# Nanobody swaps against a thioredoxin family protein

The target is a thioredoxin family protein from Pseudomonadota.

Target sequence: MEIKVLGTGCAKCKATADLIAQVAAEAGKPVEIVKIEEMRQIVGYGVMTTPAVVVGEKVVHKGAVPSRDQVLVWLQEEA

Starting nanobody, numbered sequentially: QVQLQESGGGLVQPGGSLRLSCAASGSISKILAEGWYRQTPGNQRELVATIYFNGNAEYADSLKGRFTISRENAENTVYLQMNSLKPEDTAIYYCKYLIKIRRGHGRDYWGQGTQVTVSS

Modelled complex:
């Protein structure tokens, strides 16, 4: 399962990637986290605020660090 | 709506065992996780154990080996087997269900709490 974290390397962007990795490990769901940091690519997703999270080809979250419960929903829906 | 029914609490001597049960009923679509928490007066609720949608279980480090979480899928019931009980396990125990209510959204449901008292 691949999850993209969009952002230019800010503290919230790192926190988002770390949280996703942590929740995935706790649930025993293997994930690959891809950081998208180039602005042209970020804008290409139609995102104006970071961090943003993409699962499959859908932007599922933007503008804040997600909650643990939100991450669990994403992991279940892409199973 | 979802209703939770907890049972199995009570008074037990040190070294004893109890089995807590929490059955969910109502409009239950997809259960993302089930868990047990406990709370003593003046403190925050603390995690005891969680079982996830894929059957993986996680335990608080201090309780590992004494407590076992398990799930009965046919009855939407989660259990907590508590062995080798100690006075410090005295608390109100709460079950929690995280249930998907629509695509991309989950909701927590909490039981009313059941008292567990470990005393001679």
């Amino acid at each position: 399962m691949e999850i993209k974290v969009l952002g230019t390397g800010c503290a919230k962007c790192k926190a988002t990637a770390d949280l996703i990795a942590q929740v995935a490990a706790e649930a025993g769901k293997p994930v690959e986290i891809v950081k998208i940091e180039e602005m042209r690519q970020i804008v290409g997703y139609g995102v104006m605020t970071t961090p943003a999270v993409v699962v499959g080809e859908k932007v599922v979250h933007k503008g804040a660090v997600p909650s643990r419960d939100q991450v669990l929903v994403w992991l279940q829906e892409e199973a | 709506q979802v209703q939770l029914q907890e049972s199995g609490g009570g008074l037990v001597q040190p070294g004893g065992s109890l089995r807590l049960s929490c059955a969910a009923s109502g409009s239950i679509s997809k259960i993302l996780a089930e868990g047990w928490y406990r709370q003593t007066p003046g403190n925050q609720r603390e995690l005891v154990a969680t079982i996830y949608f894929n059957g993986n279980a996680e335990y608080a480090d201090s309780l590992k080996g004494r407590f076992t979480i398990s799930r009965e899928n046919a009855e939407n019931t989660v259990y907590l087997q508590m062995n080798s009980l100690k006075p410090e396990d005295t608390a109100i125990y709460y079950c929690k269900y995280l249930i998907k209510i629509r695509r991309g959204h989950g909701r927590d449901y909490w039981g009313q709490g059941t008292q567990v008292t470990v005393s001679s």

All structures and binding effects described here are computed predictions, not measurements.

## Trial 1: Asn56→Glu

The binder's Asn56, in CDR2, rests against the target's Ala27. What does a negative charge do here?

Prediction: Modelled binding is essentially unchanged, and the starting design remains the incumbent. The variant has no reliable pose, so its contacts are unknown.

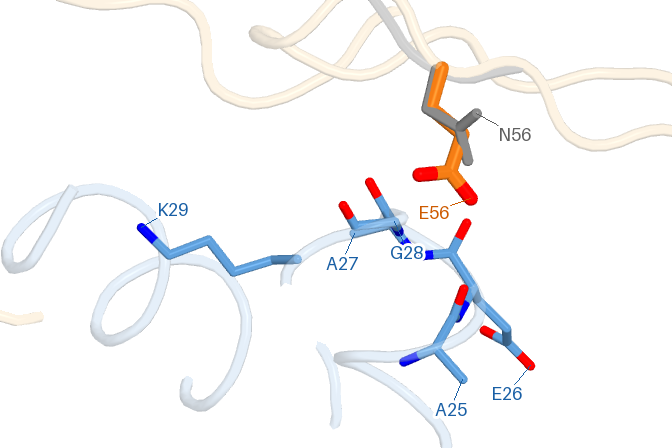
Asn56→Glu overlaid on the earlier pose near target residues Ala25 to Lys29, with the old side chain gray, the new one orange and the target blue. Dashes in these pictures mark polar contacts in a single prediction; some don't hold up in repeat predictions, and the text doesn't count them.

## Trial 2: Tyr52→Phe

The binder's Tyr52, also in CDR2, lies against the target's Glu26, Ala27 and Leu72. Does its hydroxyl matter?

Prediction: The swap is expected to reduce affinity and is dropped. The pose is uncertain, and the old contacts don't explain the loss.

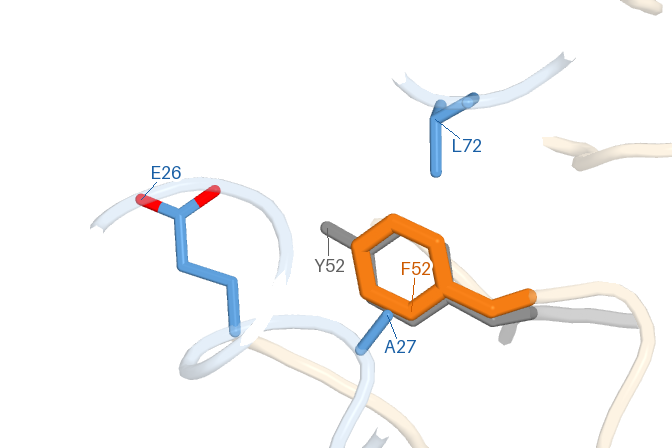
Tyr52→Phe beside the target's Glu26, Ala27 and Leu72.

## Trial 3: Tyr52→Gly

What if the binder's side chain on those three target residues is removed altogether?

Prediction: Computed binding is reduced, so Tyr52 stays. No dependable pose emerges, but glycine presumably leaves this patch uncovered.

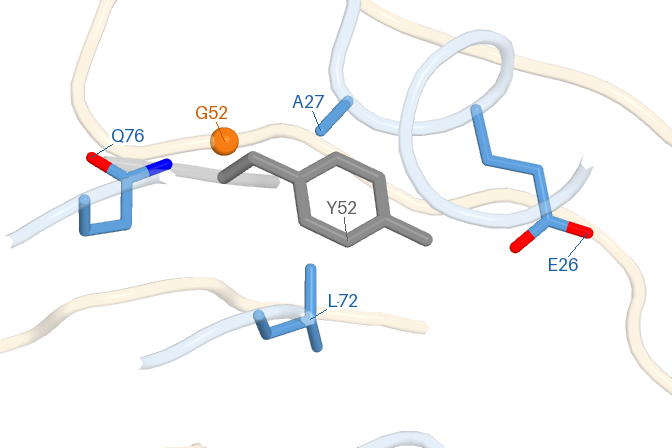
Tyr52→Gly with the target's Glu26, Ala27, Leu72 and Gln76.

## Trial 4: Leu32→Ile

In CDR1, the binder's Leu32 touches Val73 and Gln76 on a target helix. How does its isomer fare?

Prediction: The modelled interface improves, making this the incumbent. Ile32 keeps both contacts and adds the target's Leu72. Branching nearer the backbone probably suits this hydrophobic stretch of helix.

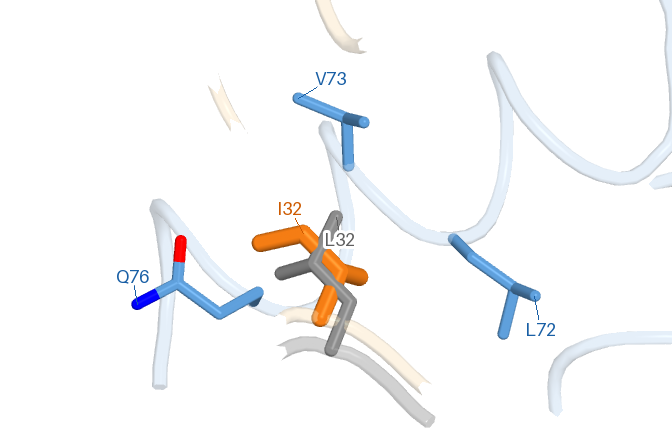
Leu32→Ile beside the target's Leu72, Val73 and Gln76.

## Trial 5: Phe53→Leu

The binder's Phe53, in CDR2, sits against the target's Leu75 and Gln76. What happens with a smaller hydrophobic residue?

Prediction: The modelled interaction gets weaker, and Phe53 stays. The pose is unresolved, though leucine may cover less of the helix than a flat ring does.

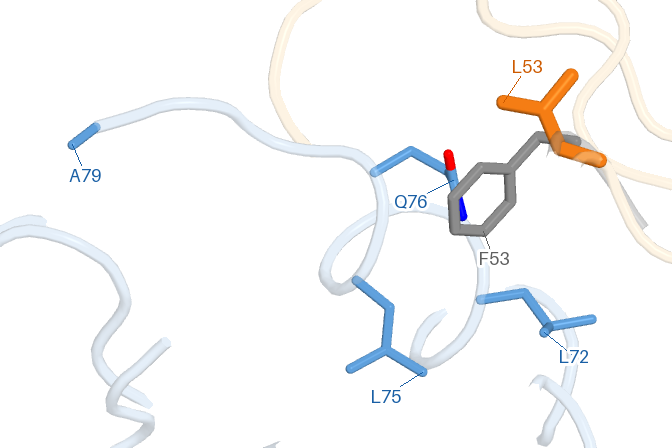
Phe53→Leu with the target's Leu72, Leu75 and Gln76.

## Trial 6: Tyr52→Trp/Gly104→Arg

The binder's Tyr52 covers the target's Glu26, Ala27 and Leu72, while Gly104 in CDR3 hydrogen-bonds through its backbone to the target's Glu77. What does enlarging both do?

Prediction: Predicted binding is sharply reduced, and both swaps are discarded. Crowding is plausible, but there is no trustworthy pose and neither swap can be singled out.

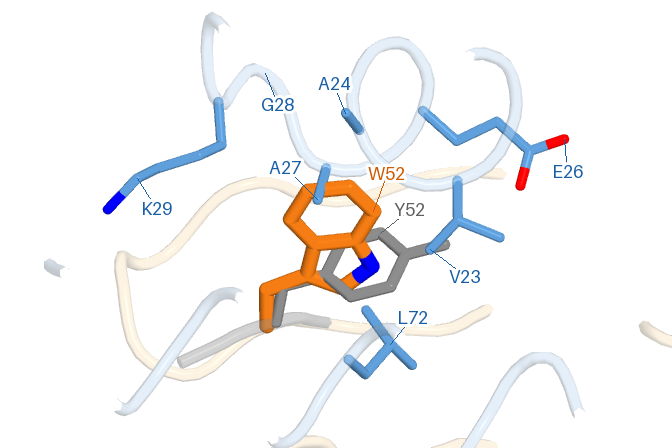
Tyr52→Trp overlaid on the earlier pose near the target's Glu26, Ala27 and Leu72.

## Trial 7: Asn54→Gln

The binder's Asn54, in CDR2, hydrogen-bonds to the backbone of the target's Ala27. What does one more methylene change?

Prediction: This swap is expected to enhance affinity and joins the incumbent. Gln54 bonds to the target's Gly28 backbone instead. The binder's Tyr52 gains a hydrogen bond to Glu26, while its Asn56 loses one to Ala27. The longer reach may let CDR2 settle more comfortably.

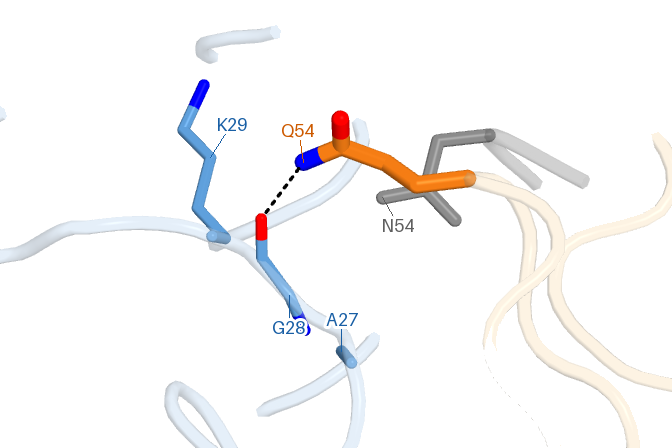
Asn54→Gln beside the target's Ala27, Gly28 and Lys29.

## Trial 8: Ile32→Trp/Phe53→Ile

Together, the binder's Ile32 and Phe53 touch the target's Leu72, Val73, Leu75 and Gln76. What if one grows and the other shrinks?

Prediction: The modelled interface deteriorates badly, so the incumbent stands. No clear pose results; either swap could spoil the fit along the helix.

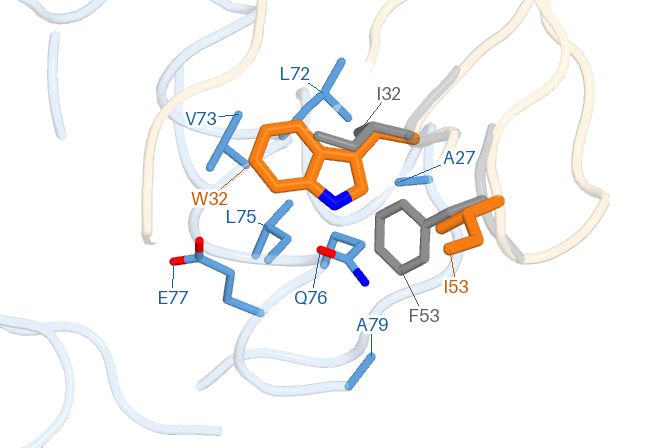
Ile32→Trp/Phe53→Ile overlaid on the earlier pose near the target's Leu72, Val73, Leu75 and Gln76.

## Trial 9: Tyr52→Trp/Phe53→Trp/Gly106→Ile

The binder's Tyr52 now hydrogen-bonds to the target's Glu26 and Arg68, Phe53 meets Leu75 and Gln76, and Gly106 in CDR3 grazes Val73. How do three bulkier residues fare?

Prediction: Computed binding is greatly reduced, and none is kept. The added bulk may not fit, though no reliable pose is available to show it.

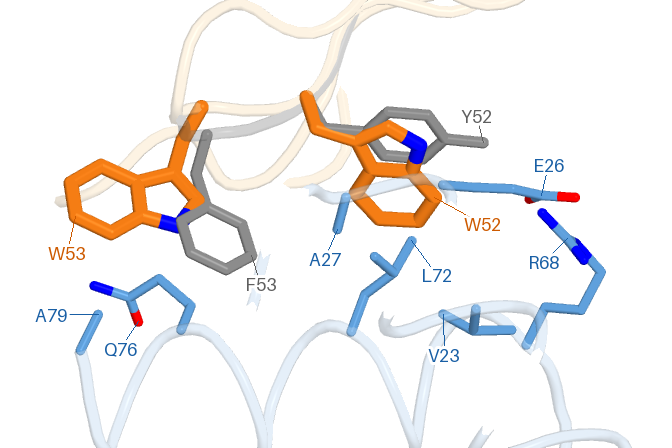
Tyr52→Trp/Phe53→Trp overlaid on the earlier pose near the target's Glu26, Arg68, Leu72 and Gln76.

## Trial 10: Ile32→Leu/Tyr52→Phe/Phe53→Leu

These binder residues all touch the target helix between Leu72 and Gln76, and Tyr52 also bonds to Glu26 and Arg68. What do three conservative swaps add up to?

Prediction: The modelled interaction gets much weaker, with an uncertain pose, and the incumbent holds. Each substitution was individually less favorable in earlier comparisons, so all may contribute.

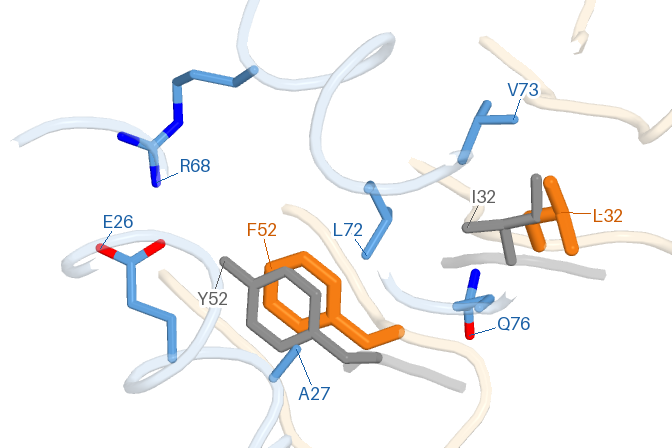
Ile32→Leu and Tyr52→Phe with the target's Glu26, Arg68, Leu72 and Val73.

## Trial 11: Phe53→Leu

The binder's Phe53 still rests on the target's Leu75 and Gln76. How does leucine do now that Gln54 is next door?

Prediction: The swap is expected to reduce affinity severely and is set aside. Again the pose is unresolved, but two losses from this swap alone suggest the ring matters.

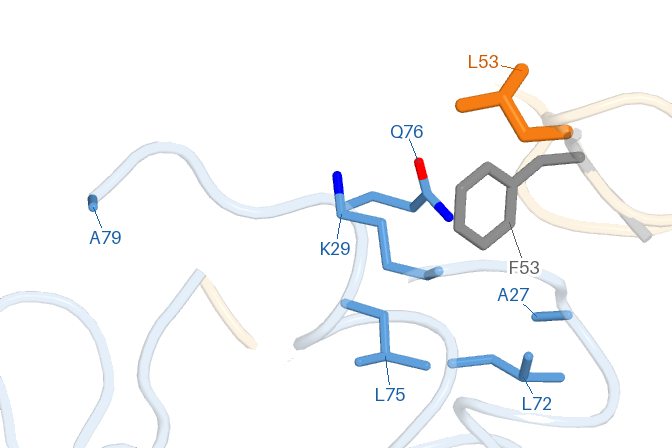
Phe53→Leu with the target's Ala27, Leu72, Leu75 and Gln76.

## Trial 12: Tyr52→His/Lys96→Arg/Arg102→Ser

The binder's Tyr52 bonds to the target's Glu26 and Arg68. In CDR3, Lys96 forms a salt bridge with the target's Asp69, and Arg102 brushes Glu77. What follows from changing all three?

Prediction: Predicted binding is reduced, leaving the incumbent in place. Arg96 and Ser102 preserve the old contacts. His52 retains the packing but bonds only to Glu26's backbone, and the binder's Gln54 and Lys100 lose hydrogen bonds to the target's Gly28 and Gln76. The thinner polar network may be responsible.

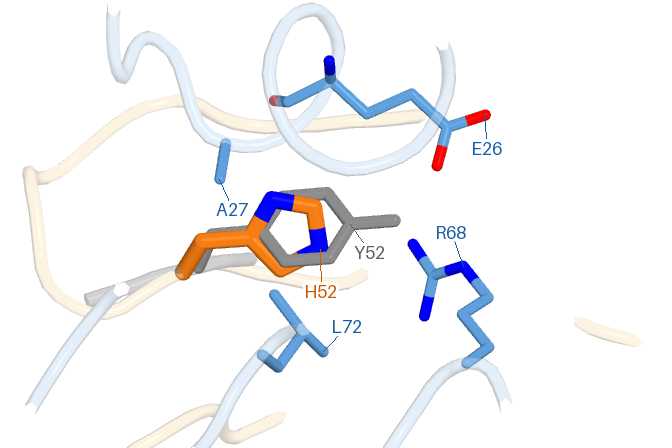
Tyr52→His beside the target's Glu26, Ala27, Arg68 and Leu72.

## Trial 13: Tyr52→Asn/Leu98→Phe

The binder's Tyr52 spans the target's Glu26, Ala27, Arg68 and Leu72, while Leu98 in CDR3 touches Asp69 and Leu72. What if the aromatic ring changes places?

Prediction: Modelled binding is about the same, and the incumbent stays. Asn52 touches only Leu72, and Phe98 meets the target's Asp69 and Gln70. The binder's Phe53 shifts from Leu75 to Leu72, and its Gln54 from Gly28 to Ala27. Gains and losses apparently cancel.

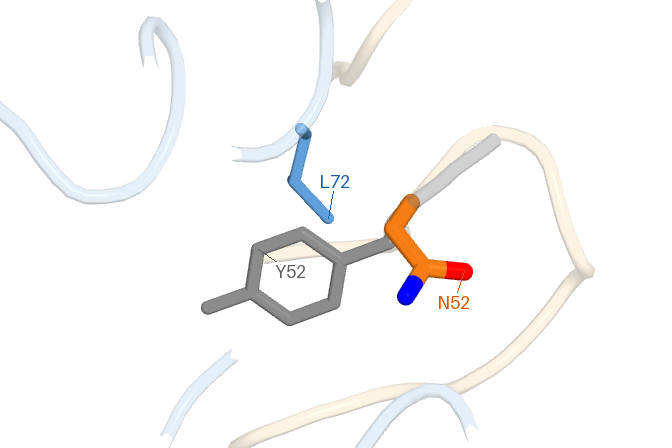
Tyr52→Asn beside the target's Leu72, with the old binder overlaid on the new pose.

## Trial 14: Lys30→Trp

The binder's Lys30, in CDR1, leans on the target's Gln76. What does a large aromatic do there?

Prediction: The modelled interface deteriorates, so Lys30 remains. Trp30 finds no partner beyond Gln76, and the binder's Gln54 loses its bond to Gly28. The bulk may nudge the neighboring loop without adding anything.

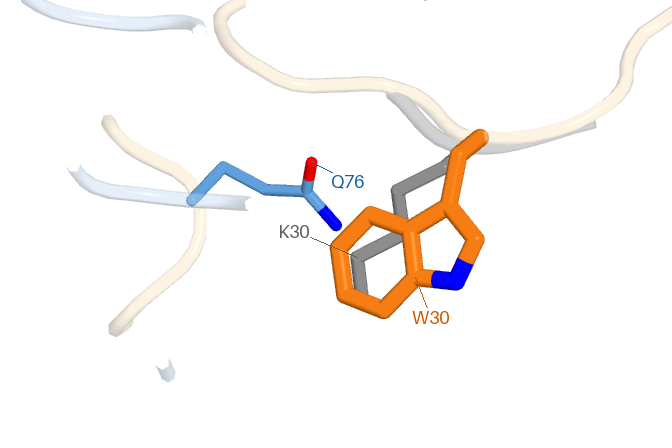
Lys30→Trp beside the target's Gln76.

## Trial 15: Tyr52→Phe/Arg103→Gln

The binder's Tyr52 bonds to the target's Glu26 and Arg68, while Arg103 in CDR3 only skims Glu77. How does this pair of swaps fare?

Prediction: The computed interaction gets weaker, and neither is retained. Gln103 hydrogen-bonds to Glu77, but Phe52 keeps only its packing, and the binder's Gln54 and Lys100 lose their bonds to Gly28 and Gln76. One new bond seemingly cannot offset those losses.

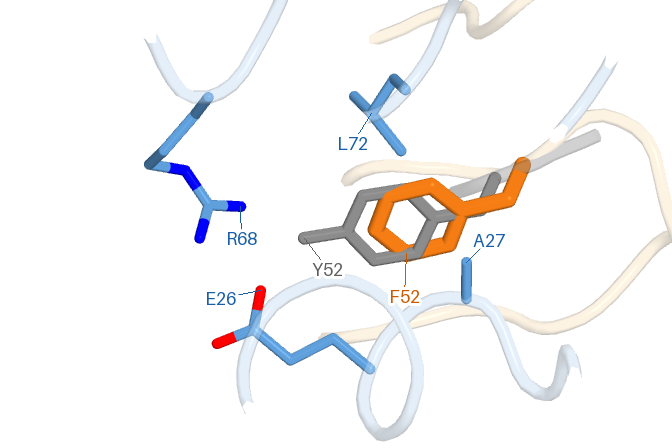
Tyr52→Phe with the target's Glu26, Ala27, Arg68 and Leu72.

## Trial 16: Ala57→Thr/Glu58→Arg

In CDR2, the binder's Ala57 has no lasting target contact, and Glu58 lies against the target's Glu26. What happens when threonine arrives alongside a charge reversal?

Prediction: Predicted binding is improved, and both swaps enter the incumbent. Thr57 makes no steady contact either, while Arg58 forms a salt bridge with Glu26. That pairing probably outweighs the nearby positive charge of the target's Arg68 and the loss of the binder's Gln54 bond to Gly28.

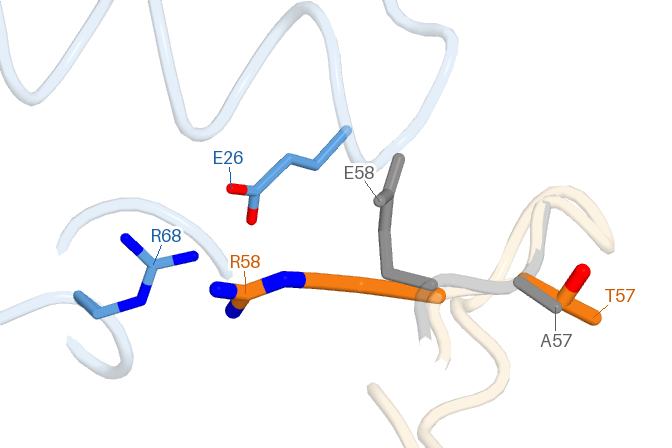
Ala57→Thr/Glu58→Arg with the target's Glu26 and Arg68.

## Trial 17: Arg58→Glu

The binder's Arg58 pairs with the target's Glu26, close to Arg68. What if it reverts while Thr57 stays?

Prediction: The reversion is expected to reduce affinity, so Arg58 is kept. Glu58 puts acid beside acid, and the binder's Tyr52 loses its bond to Glu26, although its Asn56 gains one to that residue's backbone. This isolates position 58 and supports the charge explanation.

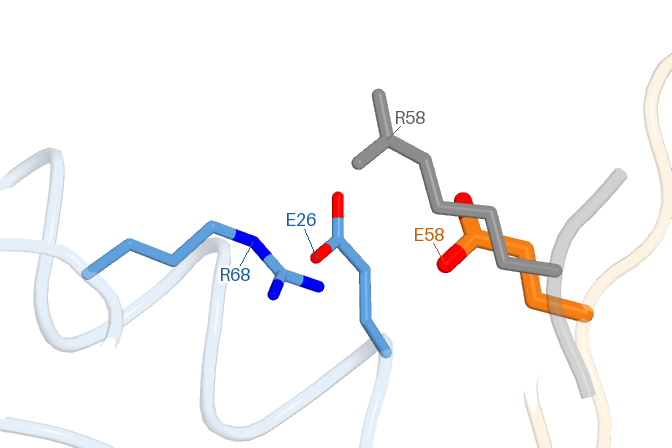
Arg58→Glu beside the target's Glu26 and Arg68.

## Trial 18: Lys30→Thr/Tyr52→Met/Gly104→Leu

The binder's Lys30 touches the target's Gln76, Tyr52 bonds to Glu26 and covers Ala27 and Leu72, and Gly104 offers only a backbone bond to Glu77. What comes of swapping all three?

Prediction: The modelled interaction gets stronger, giving a new incumbent. Thr30 and Met52 preserve the old packing, though Tyr52's hydrogen bond is gone. Leu104 keeps the backbone bond and nestles against the target's Val55, Lys58, Val60, Trp74 and Glu77. The binder's Gln54 and Asn56 gain bonds to the Gly28 and Glu26 backbones, while its Lys100 loses the one to Gln76. Covering a new, largely hydrophobic patch is a plausible reason, but no swap is tested alone.

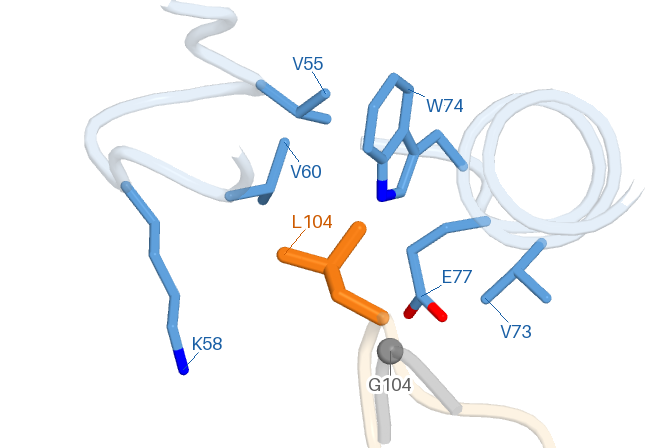
Gly104→Leu among the target's Val55, Lys58, Val60, Trp74 and Glu77.

## The final design

The best design carries Lys30→Thr/Leu32→Ile/Tyr52→Met/Asn54→Gln/Ala57→Thr/Glu58→Arg/Gly104→Leu. Its predicted binding is far better than the starting nanobody's, and its interface is modelled with confidence.

Final sequence: QVQLQESGGGLVQPGGSLRLSCAASGSISTIIAEGWYRQTPGNQRELVATIMFQGNTRYADSLKGRFTISRENAENTVYLQMNSLKPEDTAIYYCKYLIKIRRLHGRDYWGQGTQVTVSS

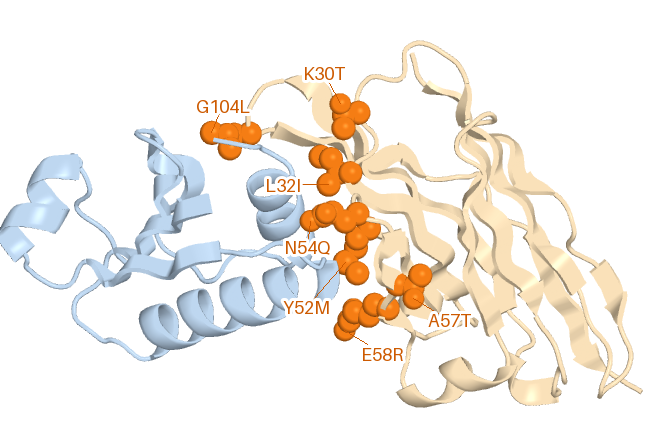
The final complex, with the target pale blue, the binder pale orange and the changed side chains as orange spheres.

## What this target wants

The predictions favor well-fitted hydrophobic side chains along the target's Leu72 to Gln76 helix: isoleucine at binder position 32 and phenylalanine at 53. Binder position 52 covers Glu26, Ala27 and Leu72, with methionine serving in the best combination. That design also sets Leu104 against the target's Val55, Val60 and Trp74.

Around this core, the models prefer glutamine at binder position 54, within reach of the target's Gly28 backbone, and arginine at 58, facing Glu26. The binder's Lys96 and Lys100 supply further salt bridges to the target's Asp69 and Glu77.

The predictions argue against an acid at binder position 58, leucine at 53, and glycine or phenylalanine at 52. Every variant adding tryptophan at 30, 32, 52 or 53 also loses predicted affinity, although only position 30 is tested alone.